# Designing a minibinder against the sheet edge of S-adenosylmethionine decarboxylase

An exposed β-strand offers backbone hydrogen bonds, but a binder that pairs with it must also accommodate the side chains around it. On S-adenosylmethionine decarboxylase from a Myxococcales bacterium, those mix acids and bases with aromatic rings and the leucines of a neighboring helix. All structures here were predicted, and every binding outcome was computed from them rather than measured.

Target sequence: MIELGWHWIVDAFDCDPQRLADVALLTRLLGEVPDALGLRRVGEPQVHVDEAEEPLVVGLVLLAESHFSIHARPRQRVLHADLFSCARFDVERCLLQLSQAYGFSEHRAHFFERSLPRAPGASAR

The starting binder, 83 residues long: MTITYRVEDGRYYIEIELEAYDEDGKLKDLEVEFDIDADTDVDEVFEKFMKFLKDNGLKLSESEAEYLRSELYANKIIFKLKQ

Modelled complex:
């Protein structure tokens, strides 16, 4: 197996509800976070506001062979973010950008290496 | 690897949950917790954790080690900003 890239998922707690409800902020971060990480965006971010009993502001942006998404839940004061890239990326910068924007300190993050099989016929023979 | 950053009664904690390989190549589940404050030297925490793994016949991949260091550094900066 060889490493394809990184996948990083974060749940952030006690975020600022006003920031979580801010659609313009989420839209801006979908551009600024990948740009700061050197990850090339493909097309425009897609952003949706679900006006159900528990509001959700959600967006995603396609990156070259990758994706970045944010789910902001103002009532629960929670942010969910997902970053997959076929390249390694600066998790420290990403986490700091999100924390500065949404005002959280407590979070739970999962990190995964994504894999490819070795090419058929490639061998240590 | 899962890292949880918590604040409890004005103290800061990093909890690390991981699967690490032993000397026989078998996966072992591990959970470790550290205190962090404004004076904490992240490089010392990282080296102590890596030594703990090594002393117990465990290891991380290069990517897991790089990720862990990044999380430790980010959390210390976040802690400083909240003071």
């Amino acid at each position: 197996m060889i490493e394809l890239g990184w996948h990083w998922i974060v749940d952030a707690f006690d975020c600022d509800p006003q920031r979580l409800a801010d659609v313009a902020l989420l839209t801006r971060l979908l551009g600024e976070v990948p740009d700061a990480l050197g990850l090339r965006r493909v097309g425009e971010p897609q952003v949706h506001v679900d006006e159900a009993e528990e509001p959700l502001v959600v967006g995603l942006v396609l990156l070259a062979e990758s994706h970045f998404s944010i789910h902001a839940r103002p009532r629960q004061r929670v942010l969910h973010a997902d970053l997959f890239s076929c390249a390694r990326f600066d998790v420290e910068r990403c986490l700091l950008q999100l924390s500065q924007a949404y005002g959280f300190s407590e979070h739970r993050a999962h990190f995964f290496e994504r894999s490819l099989p070795r090419a058929p016929g490639a061998s240590a023979r | 690897m899962t890292i949880t950053y918590r604040v409890e009664d004005g103290r800061y904690y990093i909890e690390i949950e991981l699967e690490a390989y032993d000397e026989d190549g078998k996966l072992k589940d591990l959970e470790v917790e550290f205190d962090i404050d404004a004076d904490t030297d992240v490089d010392e925490v990282f080296e102590k954790f890596m030594k703990f793994l090594k002393d117990n016949g465990l290891k991380l991949s290069e990517s897991e080690a790089e990720y862990l260091r990044s999380e430790l550094y980010a959390n210390k900066i976040i802690f400083k900003l909240k003071q």

The binder laid its first strand along the target's edge strand and its second helix across the adjoining surface. Each design was made from, and compared with, the best one so far, called the reference.

## The paired strand and the start of the helix

T4K replaced a binder threonine that hydrogen-bonded to the target's Arg108. Predicted affinity fell sharply, and the complex could not be modelled with confidence. Repulsion between lysine and that arginine was a plausible cause.

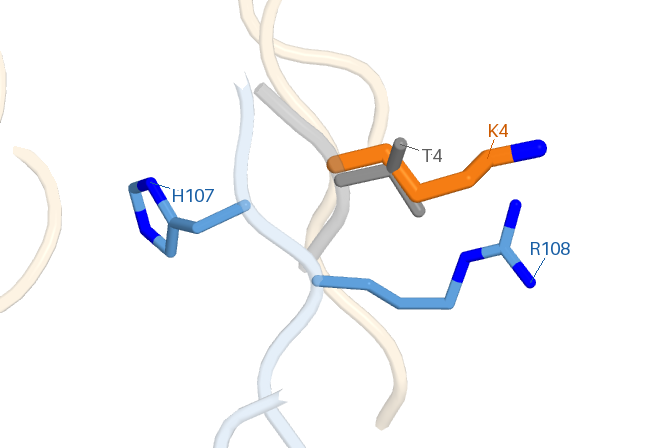
The T4K site beside target His107 and Arg108, with the old side chain in gray, the new one in orange and target residues in blue. The close-ups each come from a single predicted structure, whose polar contacts are dashed; the text follows the consensus of the predictions, so the two can differ.

R6G+E62Y changed an arginine that grazed target Glu106 and a glutamate that formed a salt bridge with target Arg88. Computed binding went far down. The binder adopted a different pose, with Gly6 brushing target His107 and Tyr62 finding no lasting partner. Glycine may have loosened the strand, though either mutation could have been responsible.

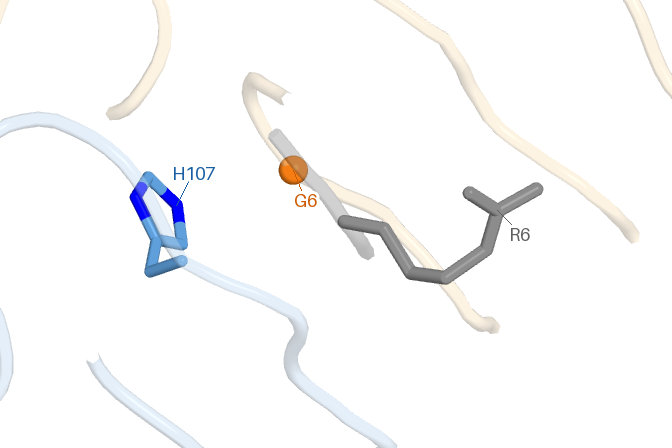
R6G near target His107, with the old binder laid onto the new pose.

E62D shortened that same glutamate, the partner of target Arg88. This was predicted to be beneficial, and the design became the reference. Asp62 made no persistent target contact, and binder Val7 stopped resting against target Glu106. The salt bridge was evidently dispensable, but the contacts did not explain the gain.

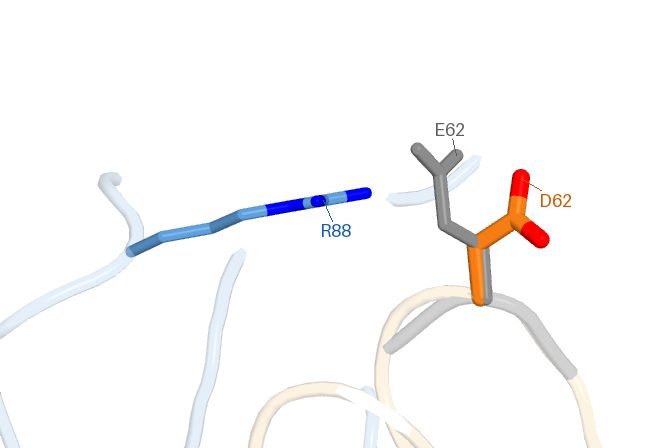
E62D beside target Arg88.

In T2E+S63G+N75S, the threonine had lain against target Arg108 and His110, hydrogen-bonding to the latter, while the asparagine had bonded to target His107. The serine had nestled among target Trp6, Phe111 and Glu113, with hydrogen bonds to Glu3, Trp6, Arg88 and Glu113. Predicted affinity decreased. Binder Glu2 formed a salt bridge with Arg108 while binder Glu17 lost its own, and Gly63 and Ser75 made only glancing contacts. Losing the well-connected serine hydroxyl was a likely cost, though it was not tested alone.

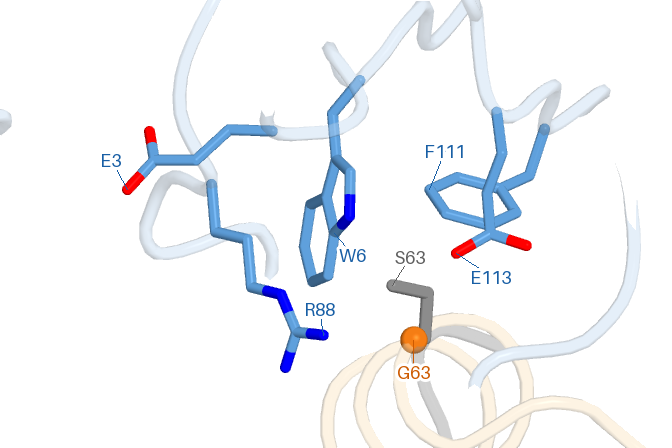
S63G among target Glu3, Trp6, Arg88, Phe111 and Glu113.

T4L put a hydrophobic side chain in place of the threonine bonded to target Arg108. Computed binding went down. Leu4 leaned against target Glu106 and Arg108, but the hydrogen bond disappeared, as did binder Glu17's salt bridge to Arg108. Together with the lysine result, this suggested that a small hydroxyl-bearing residue suited this charged face.

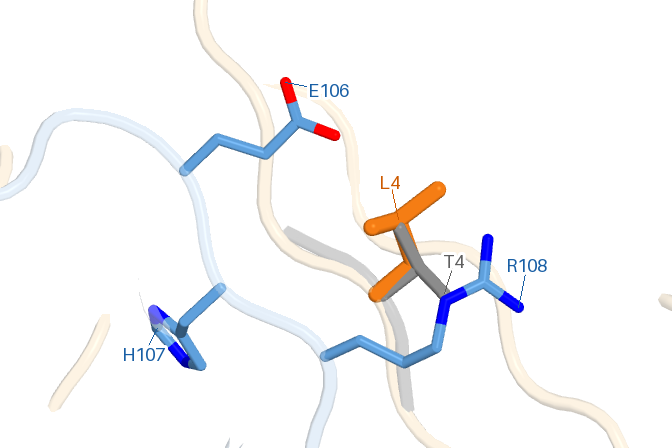
T4L beside target Glu106, His107 and Arg108.

I3V+Y5M altered residues whose backbones paired with target Ala109 and His107, respectively; the tyrosine also lay against Ser105 and His107. Predicted affinity rose, and both mutations were carried forward. The backbone bonds survived and Met5 stayed against His107, while binder Thr4 and Val7 settled against target Arg108 and Glu106. Slimmer side chains may have let the strands fit more closely, though neither mutation could be credited individually.

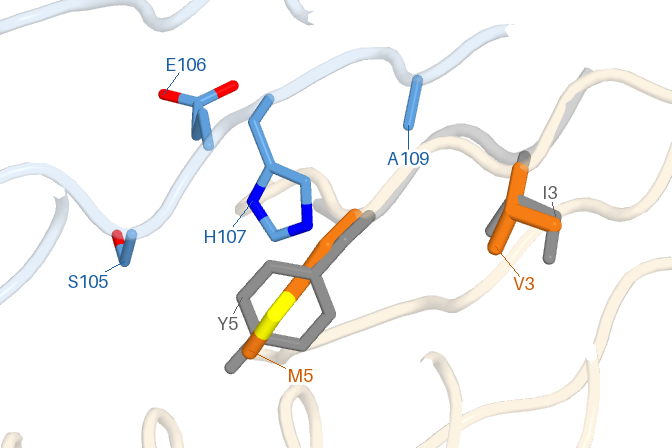
I3V+Y5M along target Ser105, Glu106, His107 and Ala109.

T2E, now on its own, replaced the threonine that touched target Arg108 and hydrogen-bonded to His110. It was predicted to be strongly deleterious, and no reliable binding mode emerged. An acid near an arginine looked attractive, but it apparently could not substitute for threonine in this background.

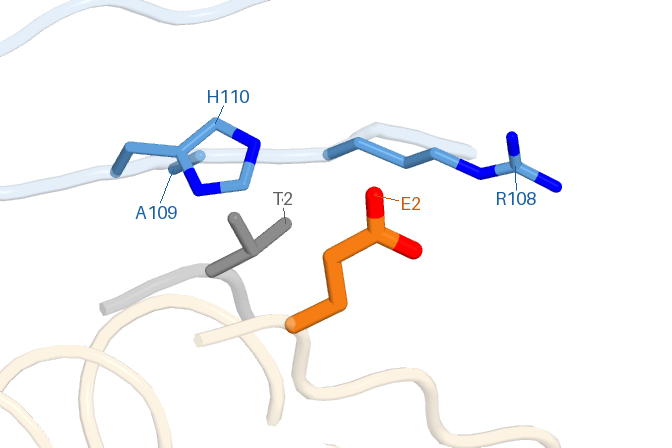
The T2E site beside target Arg108, Ala109 and His110.

## The helix face and its flanks

S70G removed a binder side chain that only skimmed target Asp90, Val91 and Glu92. Predicted affinity dropped steeply. Gly70 still grazed Glu92, but binder Glu66 lost contact with target Trp6, and binder Asn75 lost its bond to target His107. Because glycine tends to destabilize helices, the damage may have spread along the binding face.

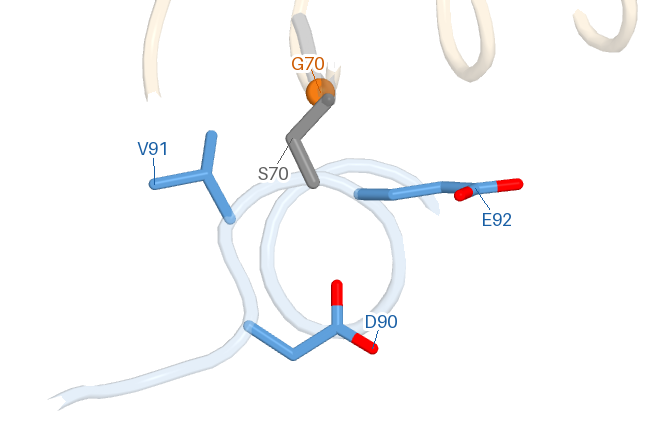
S70G near target Asp90, Val91 and Glu92.

I14V+E33V+Y67F combined changes at two positions lacking stable target contacts with one at a tyrosine seated among target Trp6, Trp8, Val91 and Phe111. The combination was expected to hurt binding. Both valines stayed clear of the target, and Phe67 gained Ala109 but lost Trp6. Binder Ile78 also left target Leu95, so the helix may have shifted, although the cause could not be assigned to one mutation.

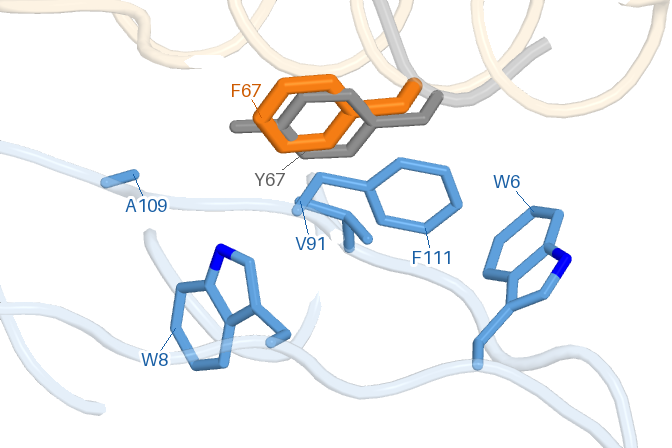
Y67F among target Trp6, Trp8, Val91, Ala109 and Phe111.

L81R introduced a charge where the binder's leucine just reached target Gln100. Computed binding went down heavily, and the binder could not be placed confidently. So light a contact explained little; the leucine may have mattered more for the binder's own fold.

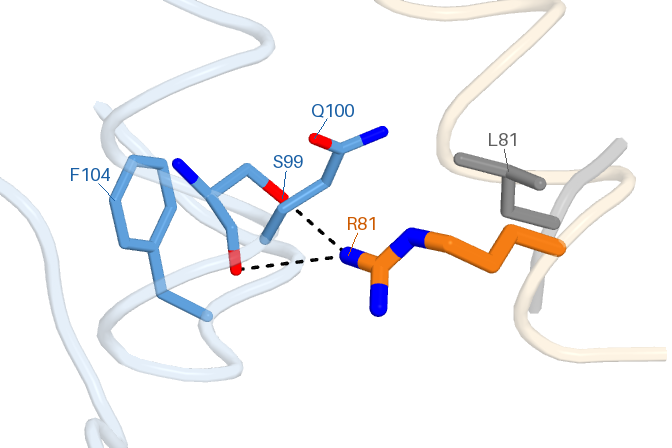
The L81R site near target Ser99, Gln100 and Phe104.

A20L+K59A+N75H changed two residues with no regular target partner, plus the asparagine bonded to target His107. Predicted affinity decreased greatly. Binder His75 kept the hydrogen bond and added packing against His107, while Leu20 and Ala59 remained out of contact. Nothing in those contacts accounted for the decline.

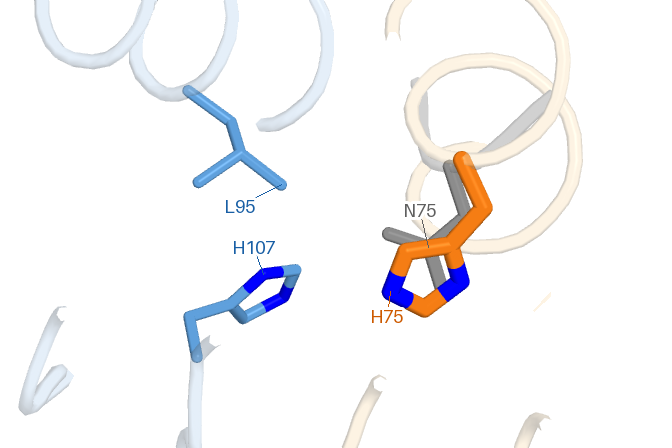
N75H beside target Leu95 and His107.

R6E+Y67R+A74T replaced the arginine grazing target Glu106, the tyrosine in the target's aromatic patch, and an alanine tucked against target Glu92, Leu95 and Leu96. The set was expected to hurt badly, and it yielded no trustworthy complex. Each mutation was suspect: the first put an acid near an acid, the second a charge among hydrophobic groups, and the third a branched side chain in a snug helical position.

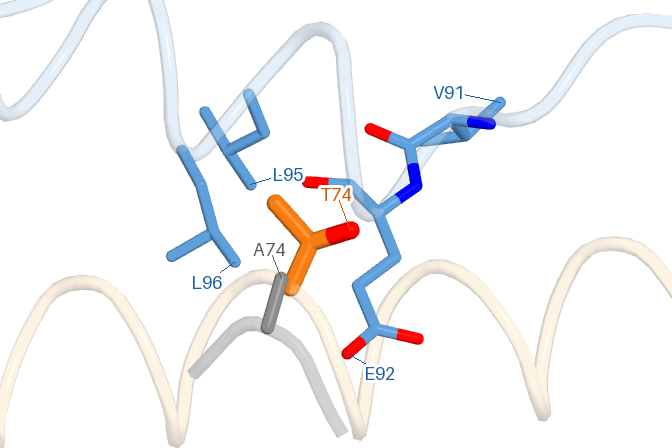
A74T near target Val91, Glu92, Leu95 and Leu96, with the variant laid onto the earlier design's pose.

Y67F alone removed just the hydroxyl from the ring lying among target Trp6, Trp8, Val91 and Phe111. Predicted affinity fell a long way. Phe67 kept those neighbors except Trp6, and a new hydrogen bond from binder Ser63 to target Glu113 did not compensate. The hydroxyl seemed to matter, perhaps by suiting a partly polar pocket rim, although no specific bond to it was evident.

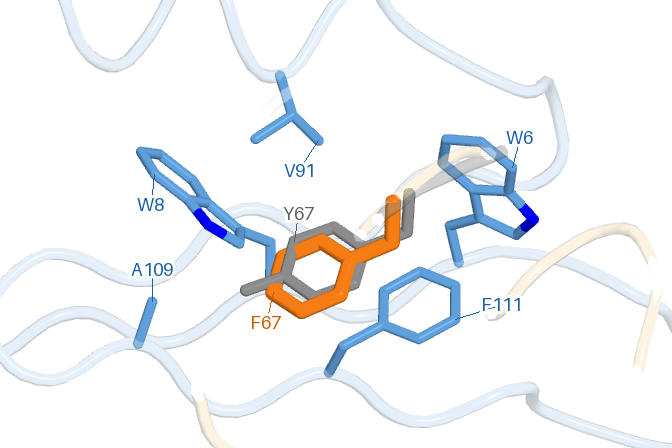
Y67F on its own, with target Trp6, Trp8, Val91, Ala109 and Phe111.

E71Q neutralized the binder glutamate that hydrogen-bonded to target His107. The mutation was predicted to be highly deleterious. Gln71 retained the bond, although binder Glu66 lost contact with target Trp6. Since the two side chains have nearly the same shape, the carboxylate itself was probably important.

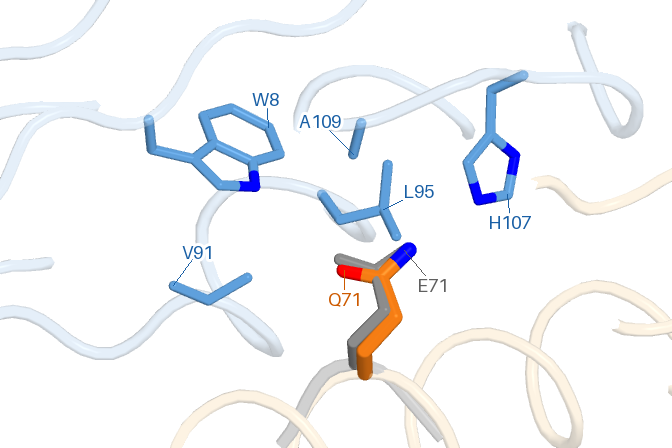
E71Q among target Trp8, Val91, Leu95, His107 and Ala109.

K59Y+S61Y placed aromatic rings in the loop before the helix, where the lysine had no consistent target contact and the serine hydrogen-bonded to target Glu113. Computed binding went down drastically, leaving the binding mode uncertain. Ser61 probably also capped the helix, a job tyrosine does poorly, but the two mutations were not separated.

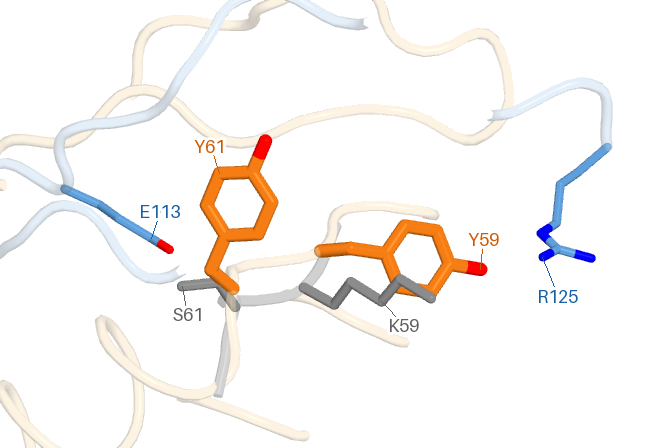
The K59Y+S61Y sites, with target Glu113 and Arg125.

## The surroundings of target Arg108, His107 and Trp8

T2E+Y73R+N75S changed the threonine beside target Arg108 and His110, a tyrosine brushing target Glu92, and the asparagine bonded to target His107. Predicted affinity increased, and this design became the reference. Glu2 made a salt bridge with Arg108, Arg73 and Ser75 only skimmed their predecessors' partners, and binder Met5 gained contact with target Ser105. Arg73 may have complemented Glu92 at a distance. Given how T2E had fared before, the benefit could be assigned only to the combination.

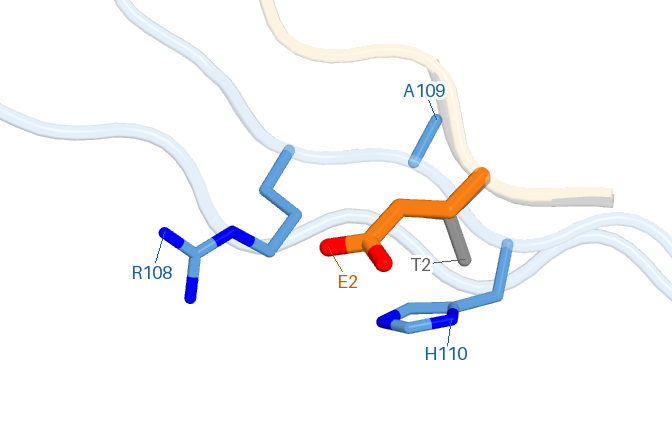
T2E, made together with Y73R+N75S, beside target Arg108, Ala109 and His110.

I14V+E64Q+Y67F involved an isoleucine away from the interface, a glutamate touching target Phe111 near the like-charged Glu113, and the tyrosine, now against target Trp8, Val91 and Phe111. Predicted affinity fell. Val14 remained out of contact, Gln64 shed the repulsion but largely withdrew from Phe111, and Phe67 kept the tyrosine's neighbors. The missing hydroxyl was again a plausible contributor, and a lost Trp6 contact could not be the explanation this time.

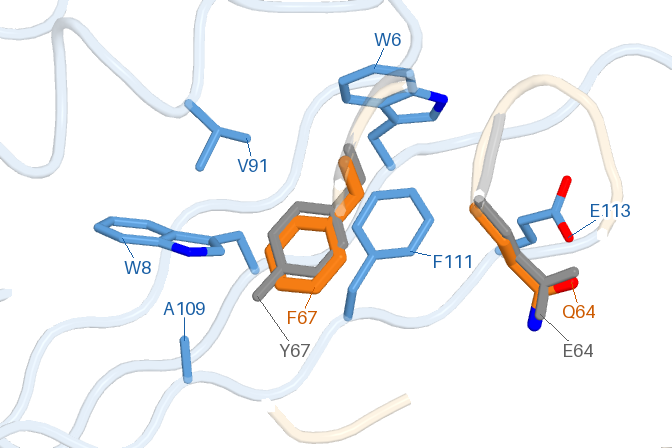
E64Q+Y67F with target Trp6, Trp8, Val91, Ala109, Phe111 and Glu113.

K28Q+E71M+L81R replaced a lysine with no settled target contact, the glutamate now hydrogen-bonded to target Trp8 and His107, and the leucine near target Gln100. Computed binding went down. Met71 traded those bonds for hydrophobic contact with target Val91, Leu95 and Ala109, Arg81 bonded to the backbone of target Leu96, and Gln28 stayed uninvolved. The new packing may not have repaid the lost carboxylate, though L81R had also been costly alone.

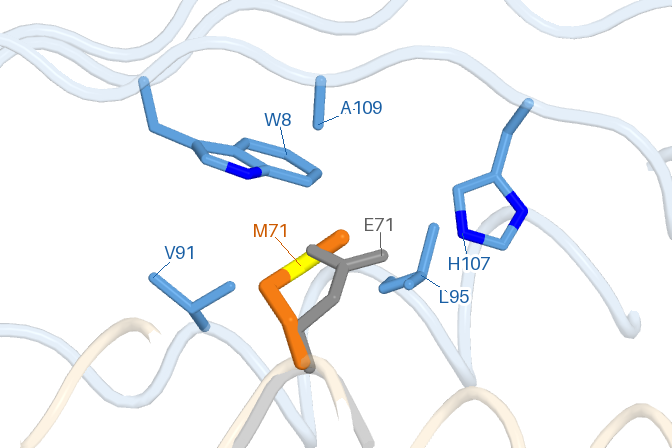
E71M among target Trp8, Val91, Leu95, His107 and Ala109.

E71S shortened the glutamate that reached target Trp8 and His107. Predicted affinity decreased markedly. Ser71 merely grazed target Val91, and binder Ser63 lost its bonds to target Glu3 and Arg88 while gaining one to Glu113. Taken with glutamine and methionine, serine suggested that this position needed both reach and negative charge.

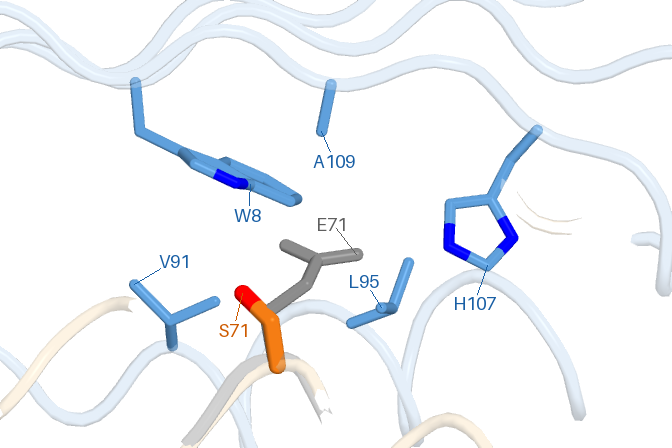
E71S with target Trp8, Val91, Leu95, His107 and Ala109.

## The whole interface

The best design overall carried T2E+I3V+Y5M+E62D+Y73R+N75S. Its predicted binding was far stronger than the starting binder's, and its interface was modelled confidently.

Final sequence: MEVTMRVEDGRYYIEIELEAYDEDGKLKDLEVEFDIDADTDVDEVFEKFMKFLKDNGLKLSDSEAEYLRSELRASKIIFKLKQ

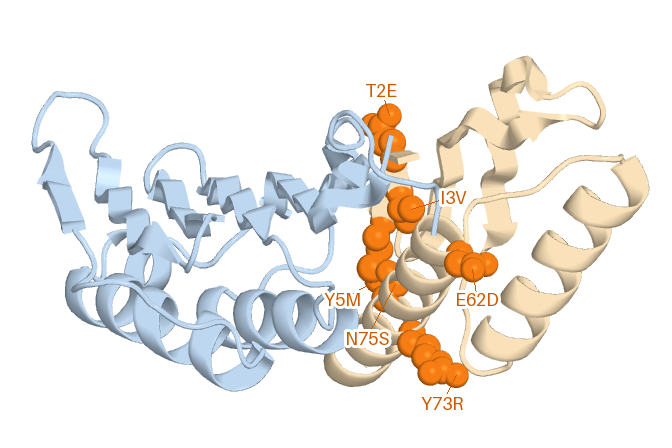
The final complex, with the target in pale blue, the binder in pale orange and side chains that differ from the start as orange spheres.

The predictions favored a strand whose backbone paired with target Phe111, Ala109 and His107 through binder positions 1, 3 and 5. Valine and methionine worked together at 3 and 5, and threonine beat lysine and leucine at 4. Glutamate at 2 was favored only alongside Arg73 and Ser75.

On the binder's helix, the predictions favored tyrosine at 67 against target Trp8, Val91 and Phe111, and glutamate at 71 reaching Trp8 and His107. They preferred aspartate to glutamate at 62, despite the lost salt bridge. With less direct evidence, they supported small hydroxyl side chains at 61 and 63 near target Glu113. Binder Ala74, Ile77 and Ile78 supplied the hydrophobic cover for target Leu95 and Leu96, although the isoleucines were never varied.

The predictions argued against glycine in the binding helix, a positive charge at 4, arginine at 81, and even conservative replacements of binder Tyr67 or Glu71. What this target appeared to want was a well-paired strand and an intact helix, with polar groups placed precisely around its hydrophobic patch.